# Minibinder replacements against a bacterial polymer-forming cytoskeletal protein

The target is a polymer-forming cytoskeletal protein from bacteria.

Target sequence: MILIRPTRQTNRPPMSDSSYIGIDLKLTGVFHAPGQTVVIAGRFEGEMTAGSVEITKGAVFEGLVRATEMDIAGRFNGVLETDHLNISEQAVVAGEMVAHALSVDAGADISGTVRRKPDQTSSSSS

Starting binder: PKKIEPEMEISQEGEGPNSLKQLLKLLEYYKKKFEESDEDELEVEEIINKNGSKIFVKIRLRKVN

This is the structural model for those sequences.
């Protein structure tokens, strides 16, 4: 067992408001980072919750993401749910997209289902 | 010169936010150590305990031709 400094707490808020997943990094797992900005330049597989998620050109995201804002310029495959979704002209997006507001640049390759997030009073049946 | 292909896998027991920035900083630490070594592969497993949560980190580094 490698000794990690267990007495040093890492419960500080994100210091620079953004986390950068480098172009050569493959990251897998479940990340709960509410209110944080995450920039993905590499590969991510799994589930992510964040405030803002940007998938840059050349990046690959596979899985599930929930965020307040998303910008996609790379590849996305899976399920996303956000308030504001922007898809850039070089993006390739596949799967299910649920957004309150959607902006798509000409040239983007989108396949699958796009649904509008209900505004208010959507909690009547569970 | 050879490229390093880093992989990092995270799993968590408990309900707490992960510090992605701290995890990426840990990755950079091992990446620098690996660059200074003559080894072709490095695998590290760490456990981070935080406020009732355990974060299991697995880092794999490979040099590719």
């Amino acid at each position: 067992m490698i000794l990690i400094r267990p007495t040093r707490q890492t419960n500080r808020p994100p210091m620079s408001d953004s986390s950068y997943i480098g172009i050569d990094l493959k990251l897998t797992g479940v990340f709960h980072a509410p209110g944080q900005t995450v920039v993905i330049a590499g590969r991510f597989e799994g589930e992510m919750t964040a405030g803002s998620v940007e998938i840059t050109k050349g990046a690959v995201f596979e899985g599930l993401v929930r965020a307040t804002e998303m910008d996609i310029a790379g590849r996305f495959n899976g399920v996303l749910e956000t308030d504001h979704l922007n898809i850039s002209e070089q993006a390739v997006v596949a799967g299910e997209m649920v957004a309150h507001a959607l902006s798509v640049d000409a040239g983007a390759d989108i396949s699958g289902t796009v649904r509008r997030k209900p505004d208010q009073t959507s909690s009547s049946s569970s | 010169p050879k490229k390093i292909e880093p992989e990092m896998e995270i799993s968590q027991e408990g309900e707490g936010p992960n510090s992605l920035k701290q995890l990426l900083k840990l990755l950079e630490y091992y990446k620098k150590k690996f660059e200074e070594s003559d080894e072709d592969e490095l695998e590290v497993e760490e456990i981070i305990n935080k406020n009732g949560s355990k974060i299991f980190v697995k880092i794999r580094l490979r040099k590719v031709n």

All structures and binding outcomes here are predicted, and none is measured.

## Round 1: Phe18 and Glu50

Here phenylalanine in place of the binder's loop residue Asn18 is examined, with glutamate in place of Lys50 on its second strand. The starting design, the first baseline, has no reliable pose, so the old residues have no assignable contacts. Predicted binding is essentially unaffected. The pose remains uncertain, and neither replacement is kept.

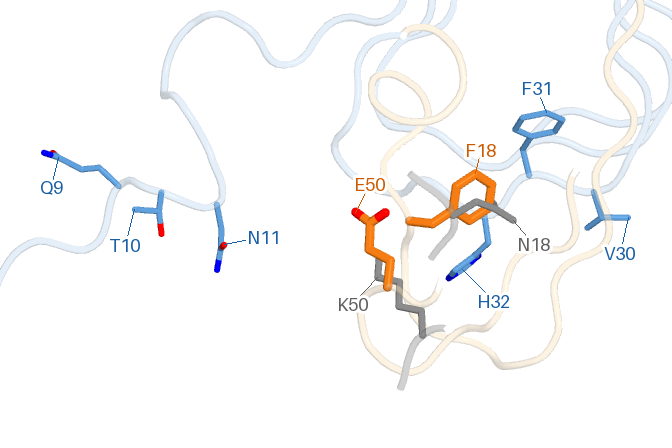
Replacements Phe18 and Glu50, with old side chains gray, new ones orange, and target residues, including Val30, Phe31 and His32, blue. In every panel, a dashed line is a polar contact in that particular model; a bond that most other predictions lack is treated as absent in the text.

## Round 2: Phe27 and Val47

The binder takes phenylalanine in place of Leu27 on its helix and valine in place of Ile47 on its second strand, neither with known partners. With these installed, it is predicted to bind about equally well. Phe27 rests against target Leu25, while Val47 makes no lasting contact. That hydrophobic pairing apparently adds little, and the baseline stands.

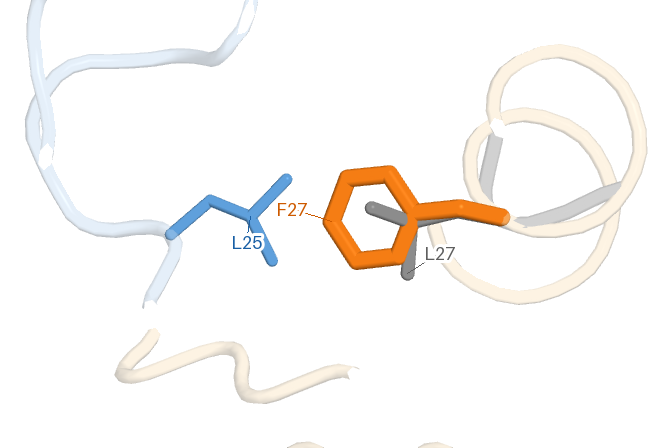
Replacement Phe27 with target Leu25, the old binder overlaid on the new pose.

## Round 3: Lys7 and Glu17

Lysine goes in place of Glu7 on the binder's first strand and glutamate in place of Pro17 in its loop, both without defined contacts. Following these replacements, predicted binding is reduced. No trustworthy pose emerges to explain why, and both are dropped.

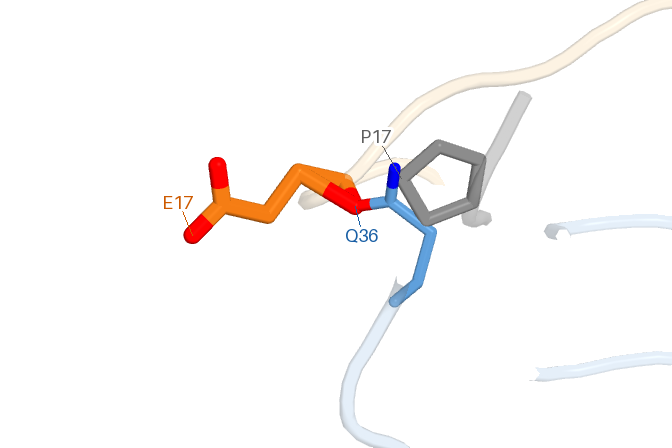
Replacement Glu17 with target Gln36, the old binder overlaid on the new pose.

## Round 4: Val10 and Asp24

The binder has valine in place of first-strand Ile10 and aspartate in place of helical Leu24, whose partners are unresolved. This variant is a weaker predicted binder than the baseline and is discarded. Its placement stays uncertain, though shrinking one hydrophobic side chain and giving the other a charge may cost packing.

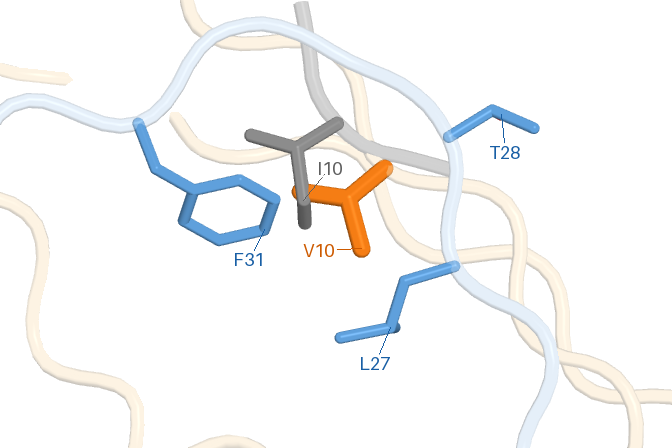
Replacement Val10 with target Leu27, Thr28 and Phe31.

## Round 5: Ser22 and Asp45

Here serine in place of Gln22 on the binder's helix is examined, with aspartate in place of Glu45 on its second strand. Neither original has established contacts. Modelled binding hardly changes. The shorter polar side chains leave the pose unsettled and are not retained.

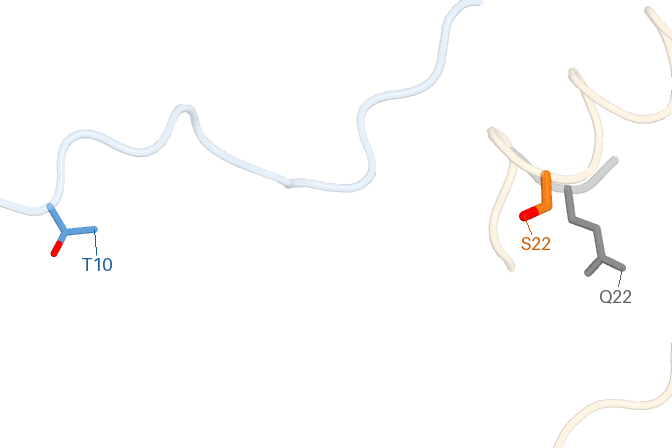
Replacement Ser22 with target Thr10.

## Round 6: Tyr4 and Thr21

Tyrosine goes in place of Ile4 on the binder's first strand and threonine in place of Lys21 on its helix, both with unknown partners. With these installed, the binder is expected to be roughly equivalent. It still docks unreliably, and the baseline stays.

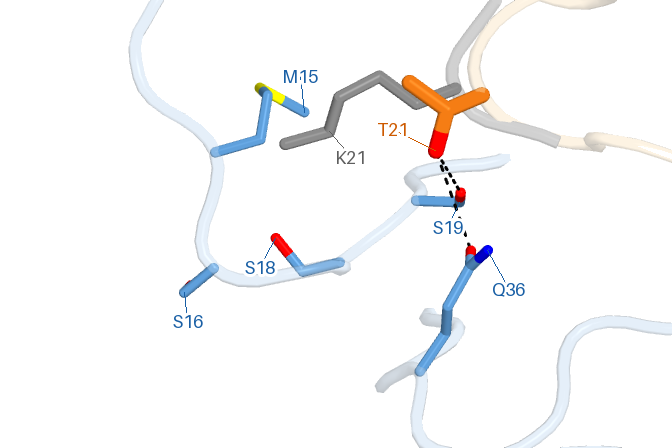
Replacement Thr21 with target Ser16, Ser18, Ser19 and Gln36.

## Round 7: Asn21 and Gly23

The binder's helix takes asparagine in place of Lys21 and glycine in place of Leu23, neither with assigned contacts. Following this, predicted binding is largely unaltered. Asn21 hydrogen-bonds to the backbone of target Ser18, while Gly23 finds no steady partner. The bond brings no evident net gain, and neither replacement is kept.

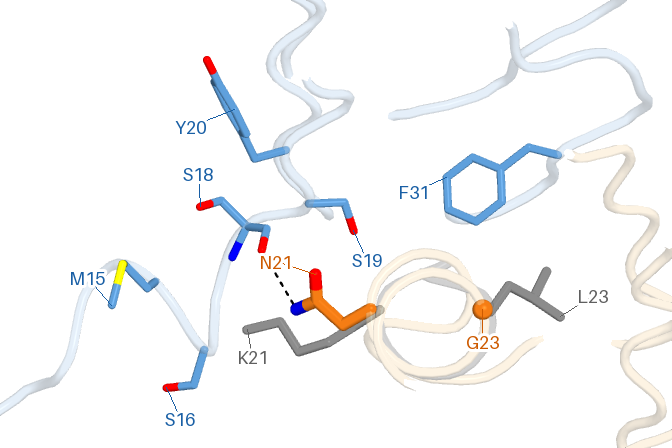
Replacements Asn21 and Gly23 with target Ser18, Ser19, Tyr20 and Phe31.

## Round 8: Phe18 and Tyr50

Phenylalanine returns in place of binder Asn18, now with tyrosine in place of Lys50; the original contacts are undefined. This variant is predicted to bind about as well as the baseline. The added aromatic rings settle no pose and are set aside.

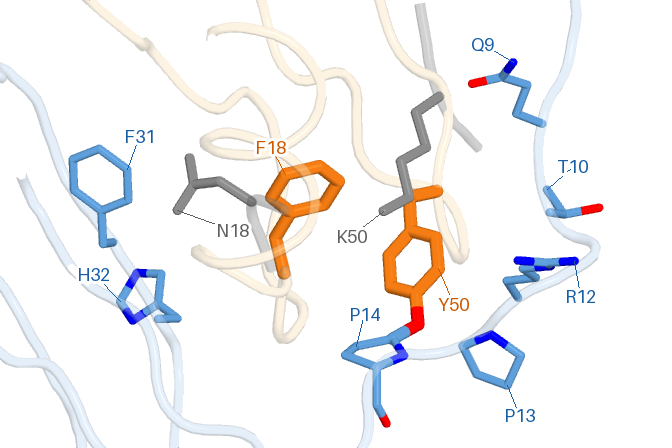
Replacements Phe18 and Tyr50 with target Arg12, Pro13, Phe31 and His32.

## Round 9: Gly21 and Asn50

Here glycine in place of binder Lys21 and asparagine in place of Lys50 are examined, again without known prior contacts. Computed binding is about the same, so the baseline holds. The Gly21 backbone hydrogen-bonds to target Ser19, apparently to little effect, and Asn50 has no consistent contact.

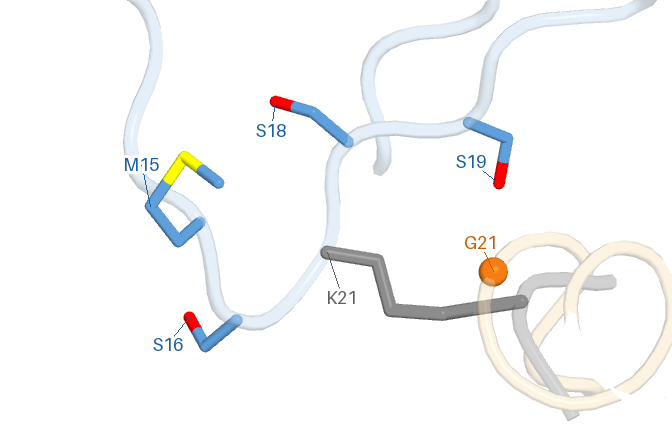
Replacement Gly21 with target Met15, Ser16, Ser18 and Ser19.

## Round 10: Ser21 and Gln50

The same unplaced binder lysines change, with serine in place of Lys21 and glutamine in place of Lys50. With these installed, the binder proves comparable in prediction. No dependable pose appears, suggesting that removing these charges is not enough to seat it. Neither replacement carries forward.

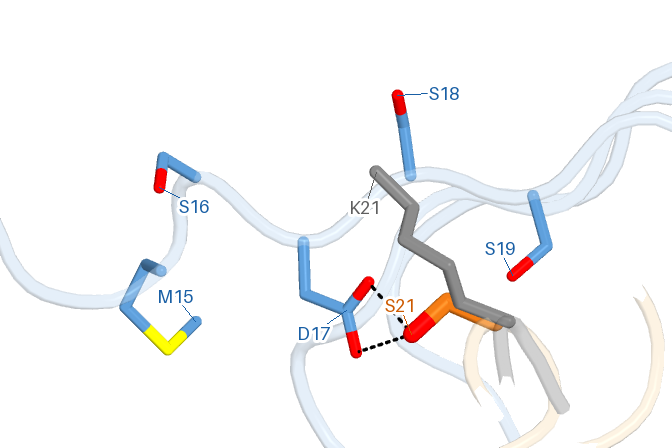
Replacement Ser21 with target Met15 through Ser19.

## Round 11: Gln8 and Asp30

The binder takes glutamine in place of first-strand Met8 and aspartate in place of helical Tyr30, whose contacts are undetermined. Following this, predicted binding falls, and both are dropped. The pose is too uncertain to explain it, although the more polar residues might disturb the binder's own packing.

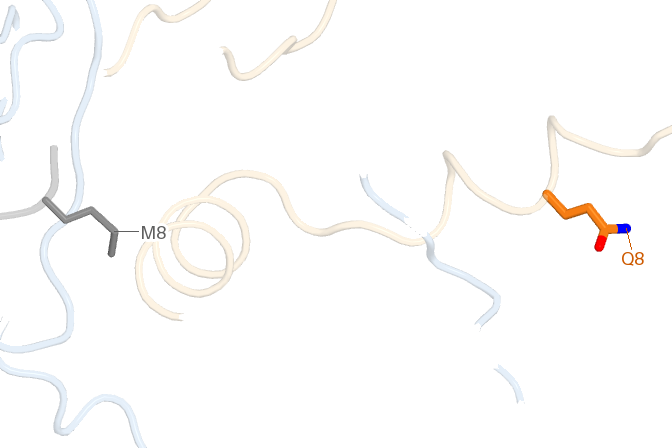
Replacement Gln8, the old binder overlaid on the new pose, with no target residue near enough to draw.

## Round 12: Glu6 and Ile17

Glutamate goes in place of Pro6 on the binder's first strand and isoleucine in place of Pro17 in its loop. Neither proline has known partners. This variant is a far stronger predicted binder and becomes the baseline.

Glu6 forms backbone-to-backbone hydrogen bonds with target Asp24 and Lys26 and lies against target Leu25. Ile17 only grazes target His32. Proline lacks the backbone NH used in strand pairing, so removing it at position 6 plausibly lets the binder's strand pair with the target's. Neither replacement is tested alone, so the credit cannot be divided.

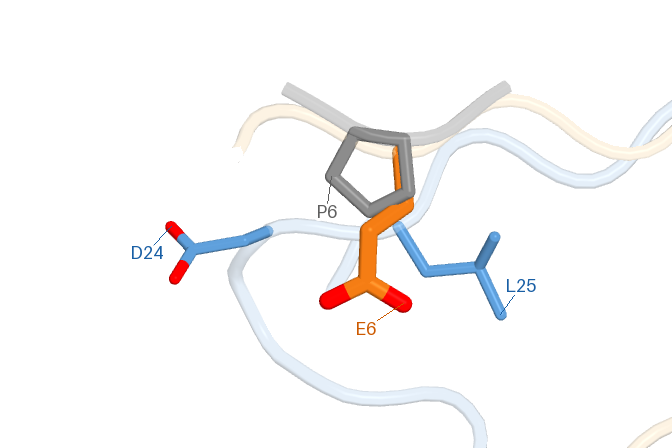
Replacement Glu6 with target Asp24 and Leu25.

## Round 13: Asp6 and Arg21

Here aspartate in place of binder Glu6 and arginine in place of Lys21 are examined. Glu6 lies along target Asp24 to Lys26, and Lys21 hydrogen-bonds to the backbone of target Ser18. Predicted binding is greatly diminished, and both are rejected.

The reliable pose disappears. Aspartate keeps the backbone NH but generally suits strands less well, and arginine's broad tip may not fit where lysine does. Either could be responsible.

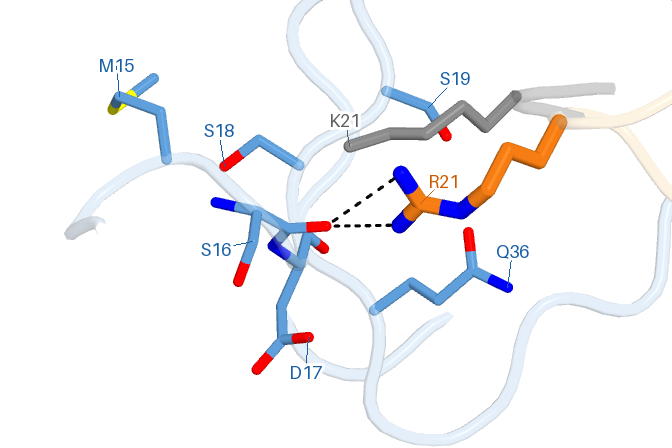
Replacement Arg21 with target Met15 through Ser19 and Gln36.

## Round 14: Arg9 and Asp18

The binder takes arginine in place of first-strand Glu9, which contacts target Thr28, and aspartate in place of Asn18, which leans on target Phe31. With these installed, it is a superior binder in prediction and becomes the baseline.

Arg9 keeps the Thr28 contact, though it sits near the like charge of target Lys26. Asp18 meets target Pro34 and hydrogen-bonds to target Gln36, while binder Leu20 gains contact with target Met48. Better seating of the loop and helix is a likely reason, but the two replacements are not separated.

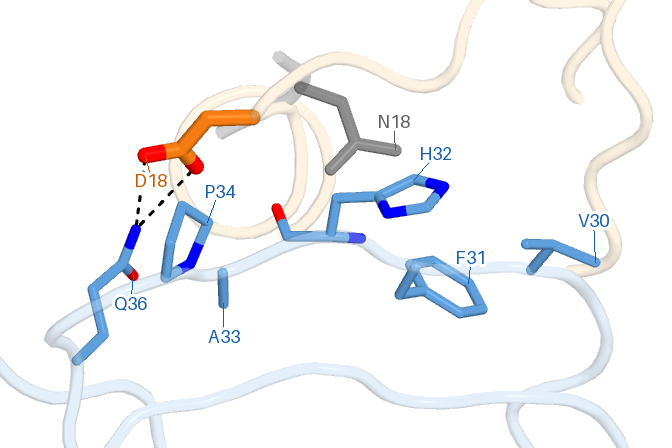
Replacement Asp18 with target Phe31, Pro34 and Gln36.

## Round 15: Phe12 and Arg21

Phenylalanine goes in place of the binder's first-strand Gln12, which brushes target Val30. Arginine goes in place of Lys21, which now hydrogen-bonds to the backbone of target Ser16 and rests on target Asp17 and Gln36. Following this, predicted binding drops sharply, and the baseline stands.

The variant has no dependable pose. Both Arg21 variants lose their footing, which casts suspicion on arginine, although the bulk of Phe12 may contribute.

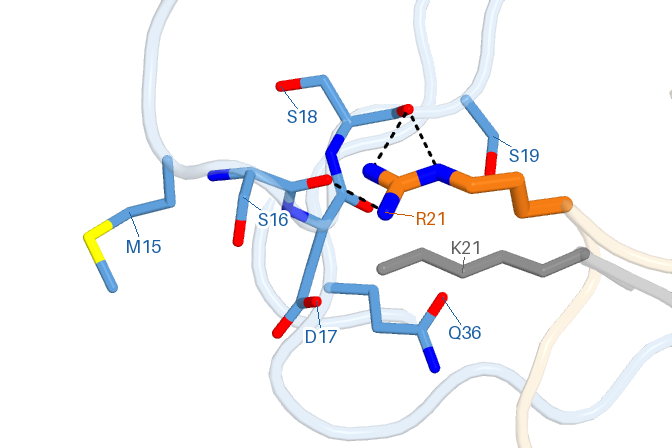
Replacement Arg21 with target Ser16, Asp17 and Gln36.

## Round 16: Glu9 and Asp19

The binder regains glutamate in place of Arg9, which sits by target Thr28 and Lys26. It also takes aspartate in place of its loop residue Ser19, which skims target His32. This variant is a much weaker predicted binder than the baseline and is discarded.

Glu9 still contacts target Thr28, and Asp19 scarcely reaches target His32 and Gln36. Binder Asp18 loses target Pro34 and Gln36, and binder Lys21 loses its bond to target Ser16. Since Glu9 is tolerated in round 12, the likelier cause is Asp19, perhaps repelling neighbouring Asp18 and shifting the loop.

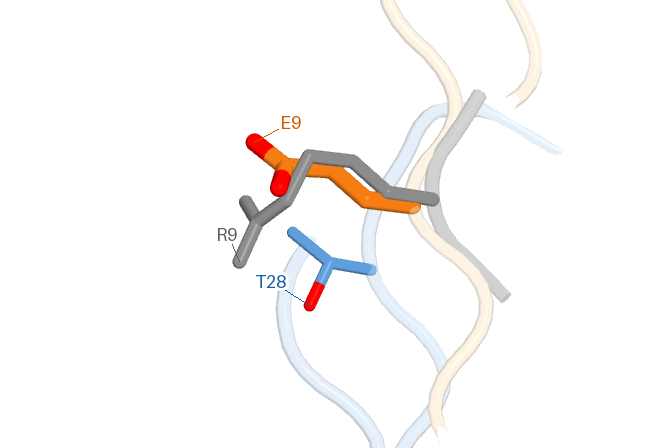
Replacement Glu9 with target Thr28.

## Round 17: Phe10 and Asn21

Here phenylalanine in place of binder Ile10 and asparagine in place of Lys21 are examined. Ile10 pairs with the backbone of target Thr28 and presses on target Phe31; Lys21 engages target Ser16, Asp17 and Gln36. Modelled binding is severely diminished, and neither is kept.

Phe10 retains the backbone bond and spreads over target Leu27 to Val30 rather than Phe31. Asn21 only brushes target Ser16, Ser18 and Ser19. Binder Glu6 gains packing with target Asp24, and binder Ile17 pairs with the backbones of target Val30 and His32. However, binder Asp18 loses target Pro34 and Gln36, and binder Leu20 loses target Val38. The losses appear to outweigh the gains.

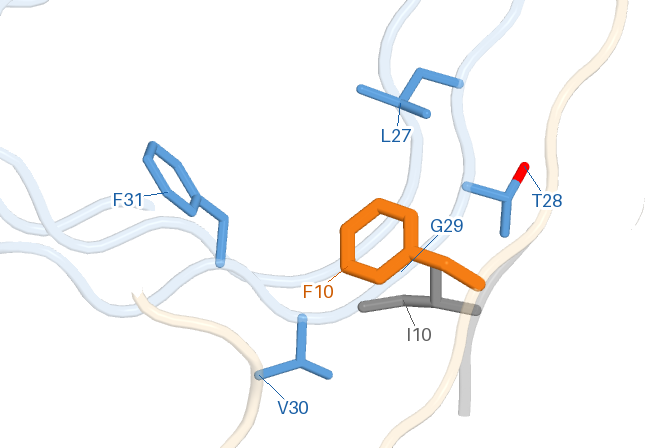
Replacement Phe10 with target Leu27 through Phe31.

## Round 18: Asp5 and Val8

The binder's first strand takes aspartate in place of Glu5, which grazes target Asp24, and valine in place of Met8, which pairs with the backbones of target Lys26 and Thr28 and covers target Leu27. With these installed, the binder is predicted to be far inferior, so the baseline stays.

Val8 keeps those contacts and adds target Leu25, while Asp5 sits near the like charge of target Asp24. Binder Glu7 and Ile17 gain target Lys26 and Phe31, respectively. Yet binder Asp18 again loses its partners, and binder Leu20 leaves target Met48. Charge repulsion or the shorter valine may shift the whole binder.

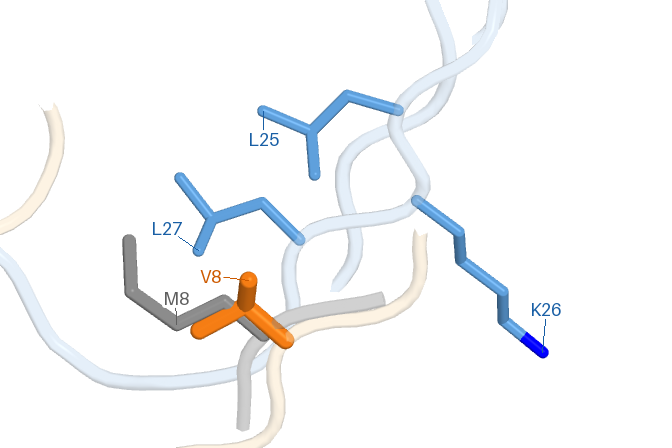
Replacement Val8 with target Leu25, Lys26 and Leu27.

## The design with Glu6, Arg9, Ile17 and Asp18

The best design combines the replacements of rounds 12 and 14. It has a confidently modelled interface and is predicted to bind far better than the start.

Final sequence: PKKIEEEMRISQEGEGIDSLKQLLKLLEYYKKKFEESDEDELEVEEIINKNGSKIFVKIRLRKVN

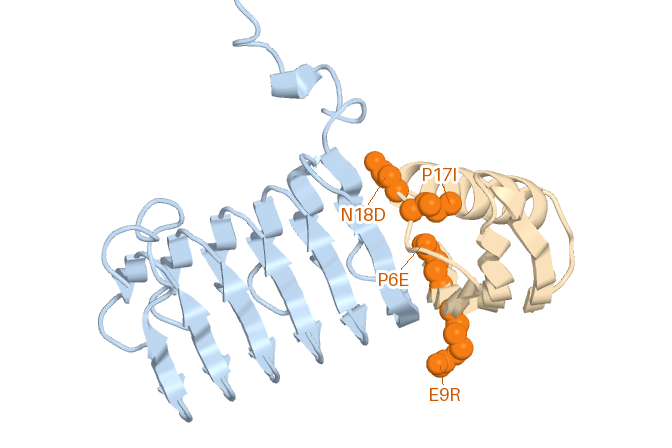
The final complex, target pale blue and binder pale orange, with side chains that differ from the start as orange spheres.

## What this target wants from a binder

The predictions favor a strand whose backbone at binder positions 6, 8 and 10 pairs with target Asp24, Lys26 and Thr28. Glutamate, methionine and isoleucine suit these positions, lying against target Leu25, Leu27 and Phe31, respectively.

They also favor a hydrophobic helix face. Binder Leu20 nestles among target Ser19, Phe31, Ala33, Val38 and Met48, while binder Leu23, Leu24 and Leu27 cover target Phe31, Ser19 and Leu25, respectively. Polar anchors complete the site: a short hydrogen-bond acceptor, binder Asp18, for target Gln36, and a long, slender donor, binder Lys21, for the backbone of target Ser16.

Although the replacements all come in pairs, the predictions argue against proline in the pairing strand, aspartate at binder positions 5, 6 or 19, resized side chains at 8 or 10, and arginine or asparagine at 21 once the binder is seated. They do not favor added contacts that come at the cost of those made by binder Asp18 and Leu20.